An arginine in a helix near the C-terminus of the target, a TIGR01244 family phosphatase, sits at the heart of the site covered by this antibody Fv. All structures and effects described here come from computation, not from experiment.

Target: MDIKYIAADVAVCGQISQADIAALRAQGFKSLICNRPDGESADQVDAEDIRSVAVAAGLEFRFIPVSPATGITPDNLQNTIDALEELPRPIFAYCRSGARSANLYQAAVMRGARP

Starting antibody: VH: DVQLQESGPSLVKPSQTLSLTCSVTGDSKRRRVLSWIRKFPGNRLEYMGYVLFYGITNYNPSLKSRISITRDTSKNQYYLDLNSVTTEDTATYYCANGIGEYWGQGTLVTVSA VL: DIVLTQSPATLSVTPGNSVSLSCRASQSVSFFLHWYQQKSHESPRLLIKFAYILESGIPSRFSGSGSGTDFTLSINSVETEDFGMYFCQQDNLFPFTFGGGTKLEIK

Structure prediction before any mutation:
């Protein structure tokens, strides 16, 4: 995993697998956000399969997909603002490369989200 | 449960600096974007500028050479300085958090000789 | 600067009737358009964010629609506490700007 911190307690990354959850917990992450819609590539682990393992490991999970076709929308932006307010920190967000996760974070913070 | 309150003088003389404080209380949301907005006589609203959590500011170009927005994170206070005021700066000044989920009560500042 | 034009300037309504308030932007603001209510001697109150998302605690008789340049605030069955000023505001392009407002008053 190539984890990039975009704030003191918020990090982004590309696609992960179930095997990565133990390492994320060991690094102190309390919450995961999946920003990748299911089915973007053949080797992609579906969001629900990640959620299942993350919740079993005691992590909070949010699915807030950002489609490459539609990008940031009122709904996924508002859901991100809510997640940044509500989720225990540190937060780990992922998509294919981490770029959509980072862009959505910046849009939310610019509009009053907790950084 | 977030509360914002503006404080400062209600009367400022032309050519002086208008200095206002926004005090934020109530929760851990204190690190959000903080904005200054003013309302002129006649109901016209002007967005003056903002400061981000990391201290990055952005100022309305109409005010660029006169405006400064600063903060003291230890006191959870934000400051507006507007230099070289004229009677045209008479307005009610507000601080607001985020996109305006929370606003201060507003403070009327009159610029008069 | 993006100019937001609100119409009508004044709207007179009998309580119980429904109204729509218009906000038109001089260029696209995507969905980055918000609606505020301001009553006499009060601070603005956020009603609708991101064109159509209802702010927590705001009655469901308020709704927003539109994207790009044409936006509408609708109030279904106006109540007496709804009278006051309504402003739209964009945060798509800095400097952020407000509309001139619509005064909603009793007929």
């Amino acid at each position: 995993m190539d984890i990039k911190y975009i704030a003191a307690d918020v990090a982004v990354c590309g696609q992960i697998s179930q095997a990565d959850i133990a390492a994320l917990r060991a690094q102190g992450f309390k919450s995961l956000i999946c920003n990748r819609p299911d089915g973007e590539s053949a080797d992609q682990v579906d969001a629900e399969d990640i959620r299942s393992v993350a919740v079993a490991a005691g992590l909070e999970f949010r699915f807030i997909p950002v489609s490459p076709a539609t990008g940031i929308t009122p709904d996924n932006l508002q859901n991100t603002i809510d997640a940044l307010e509500e989720l225990p920190r540190p937060i780990f967000a992922y998509c294919r490369s981490g770029a959509r996760s980072a862009n959505l974070y910046q849009a939310a913070v610019m509009r009053g989200a907790r950084p | 449960d977030v509360q914002l309150q503006e404080s400062g003088p209600s009367l400022v003389k032309p050519s002086q600096t208008l200095s206002l404080t926004c005090s934020v209380t109530g929760d851990s949301k204190r690190r959000r974007v903080l904005s200054w907005i003013r309302k002129f006589p006649g109901n016209r609203l002007e967005y003056m500028g903002y400061v981000l959590f990391y201290g990055i500011t952005n100022y309305n170009p109409s005010l660029k050479s006169r405006i400064s927005i600063t903060r003291d994170t230890s006191k959870n206070q934000y400051y507006l300085d507007l230099n070289s005021v004229t009677t045209e700066d008479t307005a009610t000044y507000y601080c607001a958090n985020g996109i305006g989920e929370y606003w201060g009560q507003g403070t009327l500042v009159t610029v008069s000789a | 600067d993006i100019v937001l034009t609100q119409s009508p300037a004044t709207l007179s309504v009998t309580p119980g009737n429904s109204v729509s308030l218009s906000c038109r932007a001089s260029q696209s603001v995507s969905f980055f358009l918000h609606w505020y209510q301001q009553k006499s001697h009060e601070s603005p109150r956020l009603l609708i964010k991101f064109a159509y998302i209802l702010e927590s605690g705001i009655p469901s008789r308020f709704s927003g629609s539109g994207s790009g340049t044409d936006f509408t605030l609708s109030i279904n069955s106006v109540e007496t506490e709804d009278f006051g000023m309504y402003f739209c505001q964009q945060d798509n392009l800095f400097p952020f700007t407000f509309g001139g407002g619509t005064k909603l008053e009793i007929k």

Heavy- and light-chain residues carry the prefixes H: and L:, numbered sequentially along each chain. Residues without a prefix, such as that arginine, R111, are the target's.

## Round 1

What does H:R32Y + H:F53G + L:N92I do to the starting design?

Result: The modelled interaction gets much weaker, with no reliable pose. H:R32 in CDR-H1 had a salt bridge to E85 and a hydrogen bond to the G112 backbone, H:F53 in CDR-H2 lay against P115, and L:N92 only grazed R111. Glycine leaves nothing to cover the proline, but no substitution is isolated.

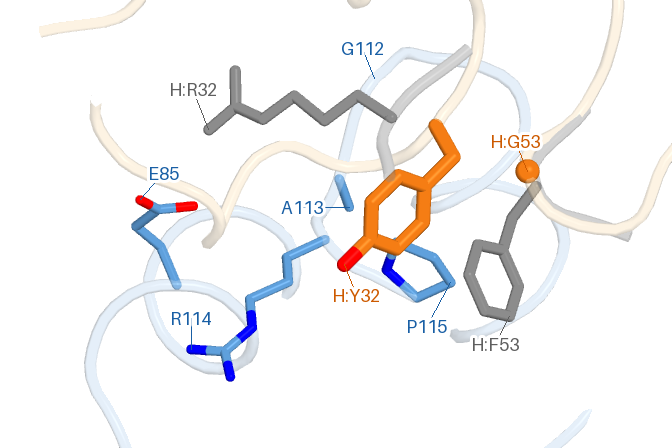
H:R32Y and H:F53G near E85, G112 and P115, overlaid on the earlier pose, with old side chains gray, new ones orange and target residues blue. Here and below, any dashes link polar atoms that lie close in one sampled model; the text follows the consensus of the predictions, so the two can differ.

## Round 2

How does H:F53K + L:D91L fare?

Result: It is predicted to destabilize the complex greatly, leaving the pose uncertain. L:D91 in CDR-L3 held R111 through a salt bridge and a backbone hydrogen bond. Leucine cannot pair with that charge, and lysine probably covers P115 less well than a ring.

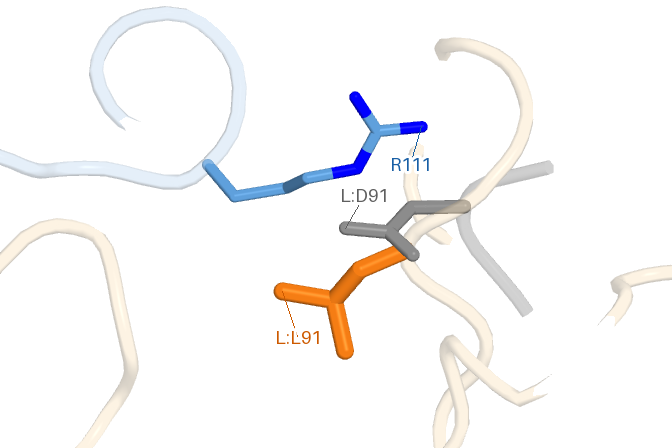
L:D91L beside R111.

## Round 3

What follows from H:R32Y + H:V33L + L:Y52S?

Result: The modelled interaction weakens sharply, and no dependable pose emerges. H:V33 touched M110, while L:Y52 in CDR-L2 rested on P74 and hydrogen-bonded to D75. Serine keeps a hydroxyl but may be too short for either job.

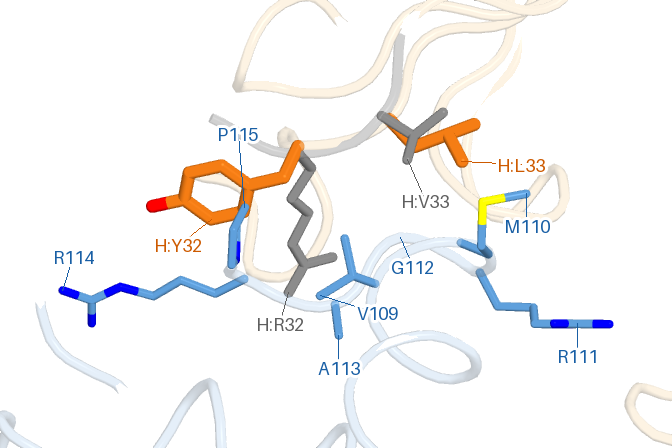
H:R32Y and H:V33L by target residues V109 to P115.

## Round 4

What about H:R32Y + H:V33K?

Result: The modelled interaction gets stronger, and this becomes the running best. H:Y32 gives up the E85 salt bridge and G112 hydrogen bond to lie along A113, R114 and P115. H:K33 trades packing on M110 for a hydrogen bond to its backbone and contact with G112. Lysine plausibly suits the exposed carbonyls at a helix end. Evidently H:R32Y alone does not account for rounds 1 and 3.

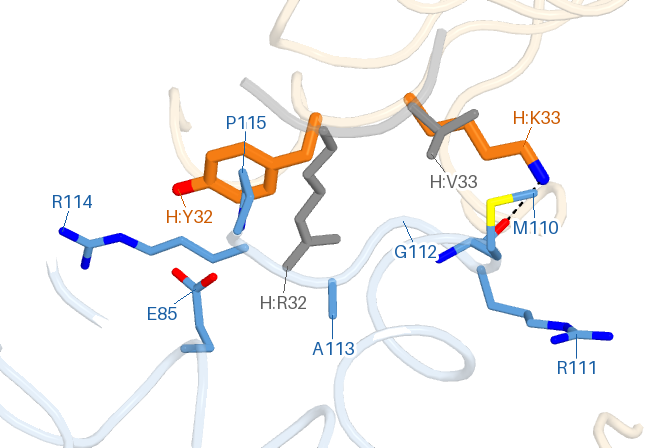
H:R32Y and H:V33K with E85 and M110 to P115.

## Round 5

How does the running best respond to H:Y50T + L:F31W + L:K49Y?

Result: A large destabilization is predicted, with no trustworthy placement. H:Y50 touched M110, framework residue L:K49 hydrogen-bonded to Q78, and L:F31 in CDR-L1 nestled against I72, T73, P74 and L77. Tryptophan may crowd that patch, though either other substitution could contribute.

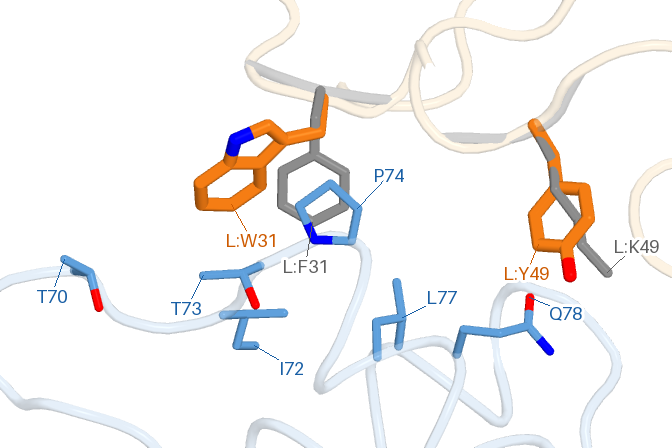
L:F31W and L:K49Y, overlaid on the earlier pose, near I72, P74, L77 and Q78.

## Round 6

What is the effect of H:K33L + L:Y52K?

Result: The modelled interaction becomes far weaker, and the pose is unresolved. Leucine's side chain cannot hydrogen-bond to the M110 backbone, and L:K52 lacks the ring that covered P74 and D75. As in round 3, both positions change together, so their effects remain entangled.

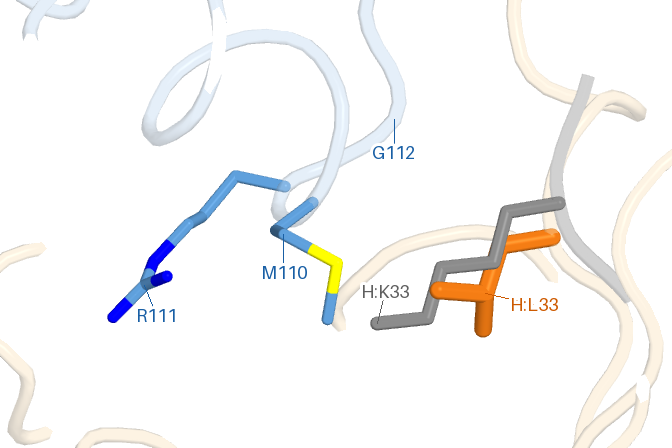
H:K33L beside M110, R111 and G112.

## Round 7

Where does H:Y54F + H:I99L lead?

Result: The pair is predicted to stabilize the complex and is carried forward. H:F54 in CDR-H2 touches P115 as the tyrosine did, and H:L99 in CDR-H3 meets R111 as the isoleucine did. A subtly better fit is possible, but the contacts do not explain the gain.

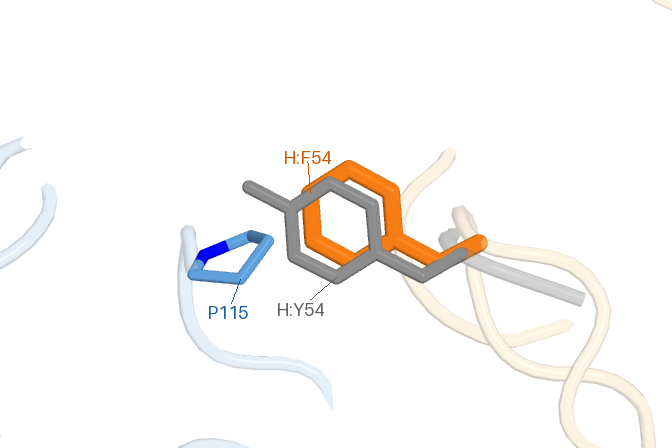
H:Y54F beside P115.

## Round 8

What happens with H:K29R + H:L34I + H:Y50E?

Result: The modelled interaction strengthens, making this the running best. H:K29 lay against E85, whereas H:R29 sits near the like-charged R114. Position H:34 has no stable contact before or after, H:E50 drops a marginal touch on M110, and H:K33 loses its hydrogen bond. None of this explains the improvement.

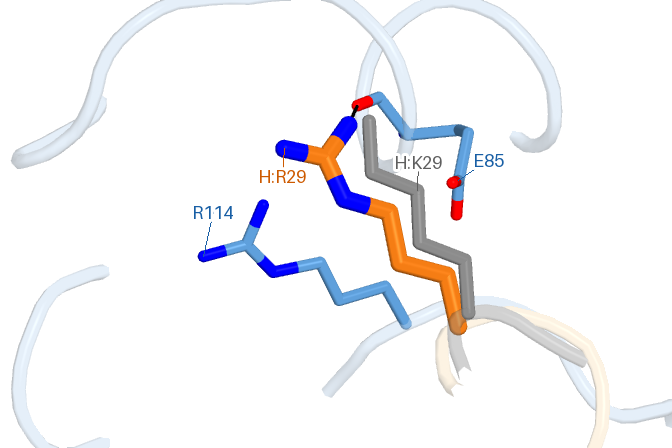
H:K29R with E85 and R114.

## Round 9

How does H:R31S + L:I53L compare?

Result: The modelled interaction is essentially unchanged, so the running best stands. Neither residue at H:31 steadily engages the target. In CDR-L2, L:L53 keeps the P74 contact and adds Q78, while L:Y52 stops packing against D75. Either aliphatic shape seems acceptable here.

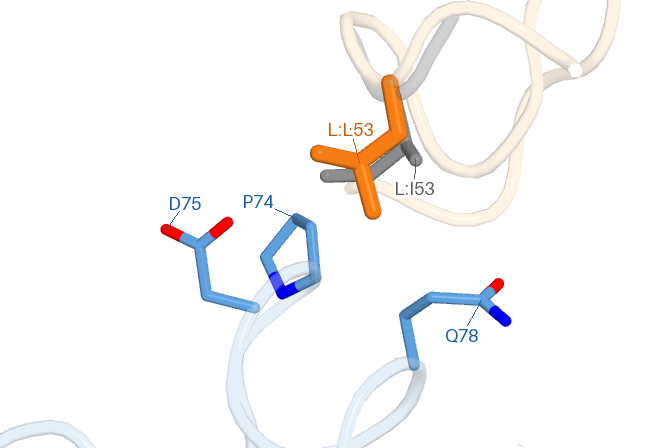
L:I53L near P74, D75 and Q78.

## Round 10

What comes of H:R29K + H:Y32R?

Result: These reversions are predicted to destabilize the complex substantially. H:R32 regains the E85 salt bridge but abandons the tyrosine's packing along G112 to P115. H:K29 has no lasting contact. Although H:R30 now touches R114, H:K33 loses R111 and G112, and H:L99 loses R111. The salt bridge apparently cannot repay so much lost packing.

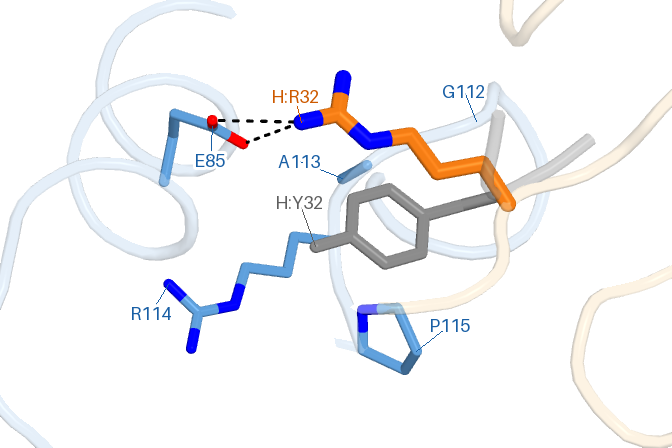
H:Y32R with E85 and G112 to P115.

## Round 11

What does H:Y32E + H:L52M + H:F54Y bring?

Result: The modelled interaction is much weaker, with no credible pose. Glutamate removes the ring from the target's tail and may be repelled by E85. H:L52 in CDR-H2 had rested on M110, while H:F54 by now had no steady contact. The individual effects cannot be separated.

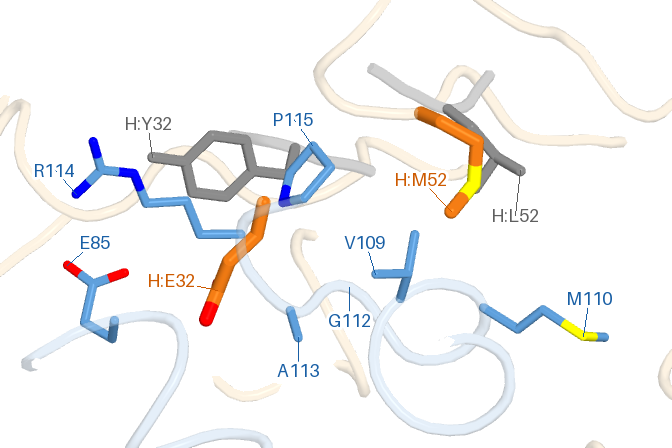
H:Y32E and H:L52M near E85, M110 and G112 to P115.

## Round 12

How does H:K33S + H:L99W play out?

Result: Strong destabilization is predicted, and the antibody cannot be placed with confidence. Both original residues lay against R111, with H:K33 also touching G112. Serine may fall short, and tryptophan may be too bulky.

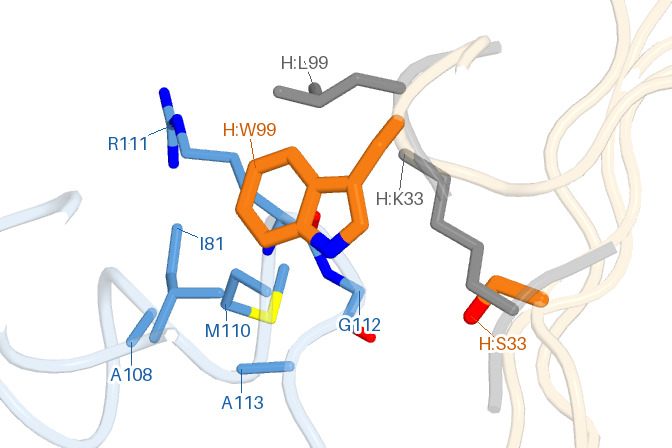
H:L99W and H:K33S around M110, R111 and G112.

## Round 13

What about L:K49T + L:F50P?

Result: The modelled interaction weakens greatly, leaving no convincing pose. L:F50 in CDR-L2 spanned P74, L77, I81 and R111. Proline offers less surface and may distort the loop, while threonine probably cannot reach Q78 as L:K49 did.

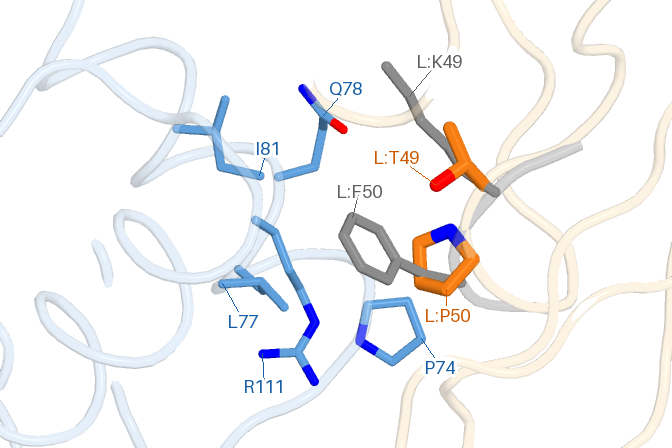
L:F50P and L:K49T, overlaid on the earlier pose, near P74, L77, Q78, I81 and R111.

## Round 14

What follows from H:Y32F + L:I53T?

Result: This pair is predicted to destabilize the complex severely, and the pose becomes unreliable. H:F32 loses only a hydroxyl, which made no identified hydrogen bond, and L:T53 puts a smaller, polar group where isoleucine touched P74. Either could matter, but the contacts hardly explain so large an effect.

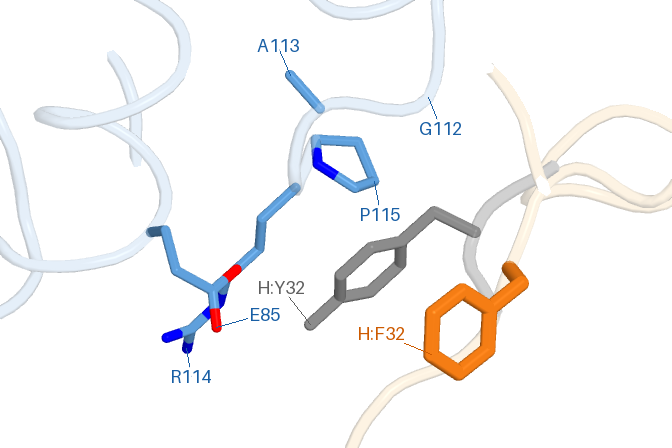
H:Y32F, overlaid on the earlier pose, with E85 and G112 to P115.

## Round 15

How does H:F54W + H:L99Y + L:F31G fare?

Result: The modelled interaction gets far weaker, without a settled pose. Glycine strips away the L:F31 ring that covered I72 to P74 and L77, and H:Y99 may crowd R111, as suspected for tryptophan. H:W54 enlarges a residue that had no consistent contact.

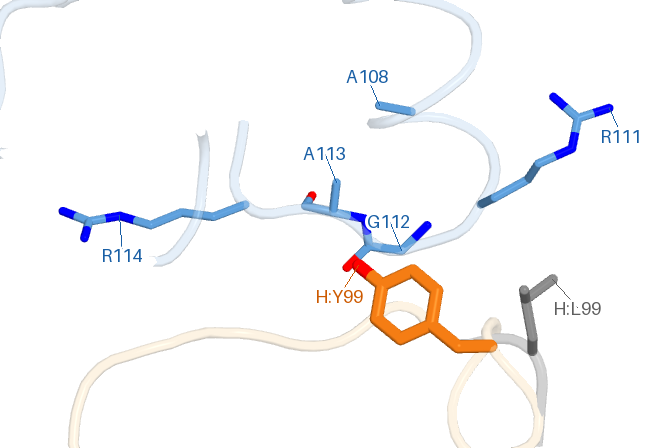
H:L99Y, overlaid on the earlier pose, near A108, R111 and G112.

## What the predictions favor

The overall best is the round 8 design, carrying H:K29R + H:R32Y + H:V33K + H:L34I + H:Y50E + H:Y54F + H:I99L. Its interface is confidently modelled, and its predicted interaction is much stronger than at the start.

Final antibody: VH: DVQLQESGPSLVKPSQTLSLTCSVTGDSRRRYKISWIRKFPGNRLEYMGEVLFFGITNYNPSLKSRISITRDTSKNQYYLDLNSVTTEDTATYYCANGLGEYWGQGTLVTVSA VL: DIVLTQSPATLSVTPGNSVSLSCRASQSVSFFLHWYQQKSHESPRLLIKFAYILESGIPSRFSGSGSGTDFTLSINSVETEDFGMYFCQQDNLFPFTFGGGTKLEIK

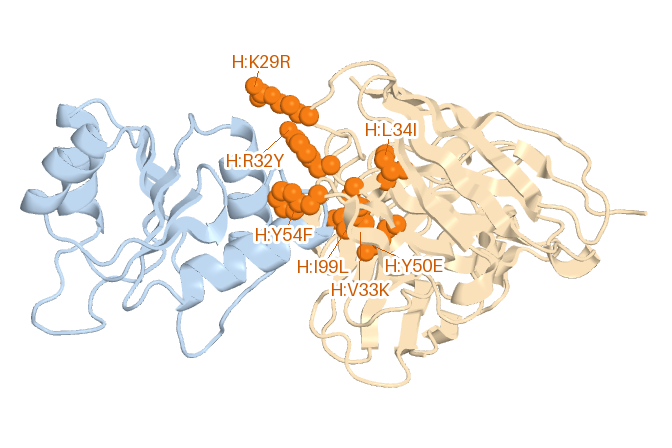
The final complex, with target pale blue, antibody pale orange and side chains that differ from the start as orange spheres.

Since every round combines substitutions, preferences at single positions are inferences. The predictions favor surrounding R111 with an acid at L:91, phenylalanines at L:32 and L:50, leucine at H:99 and lysine at H:33. Around P74 and L77, they favor the rings of L:F31 and L:F50 and an aliphatic L:53, with L:Y52 and L:K49 hydrogen-bonding to D75 and Q78. At the target's tail, they favor H:Y32 along G112 to P115 over an arginine paired with E85, supported by H:F53 on P115 and H:L52 on M110.

They argue against removing these rings or the L:91 charge, placing leucine or serine at H:33, and putting large aromatics at H:99.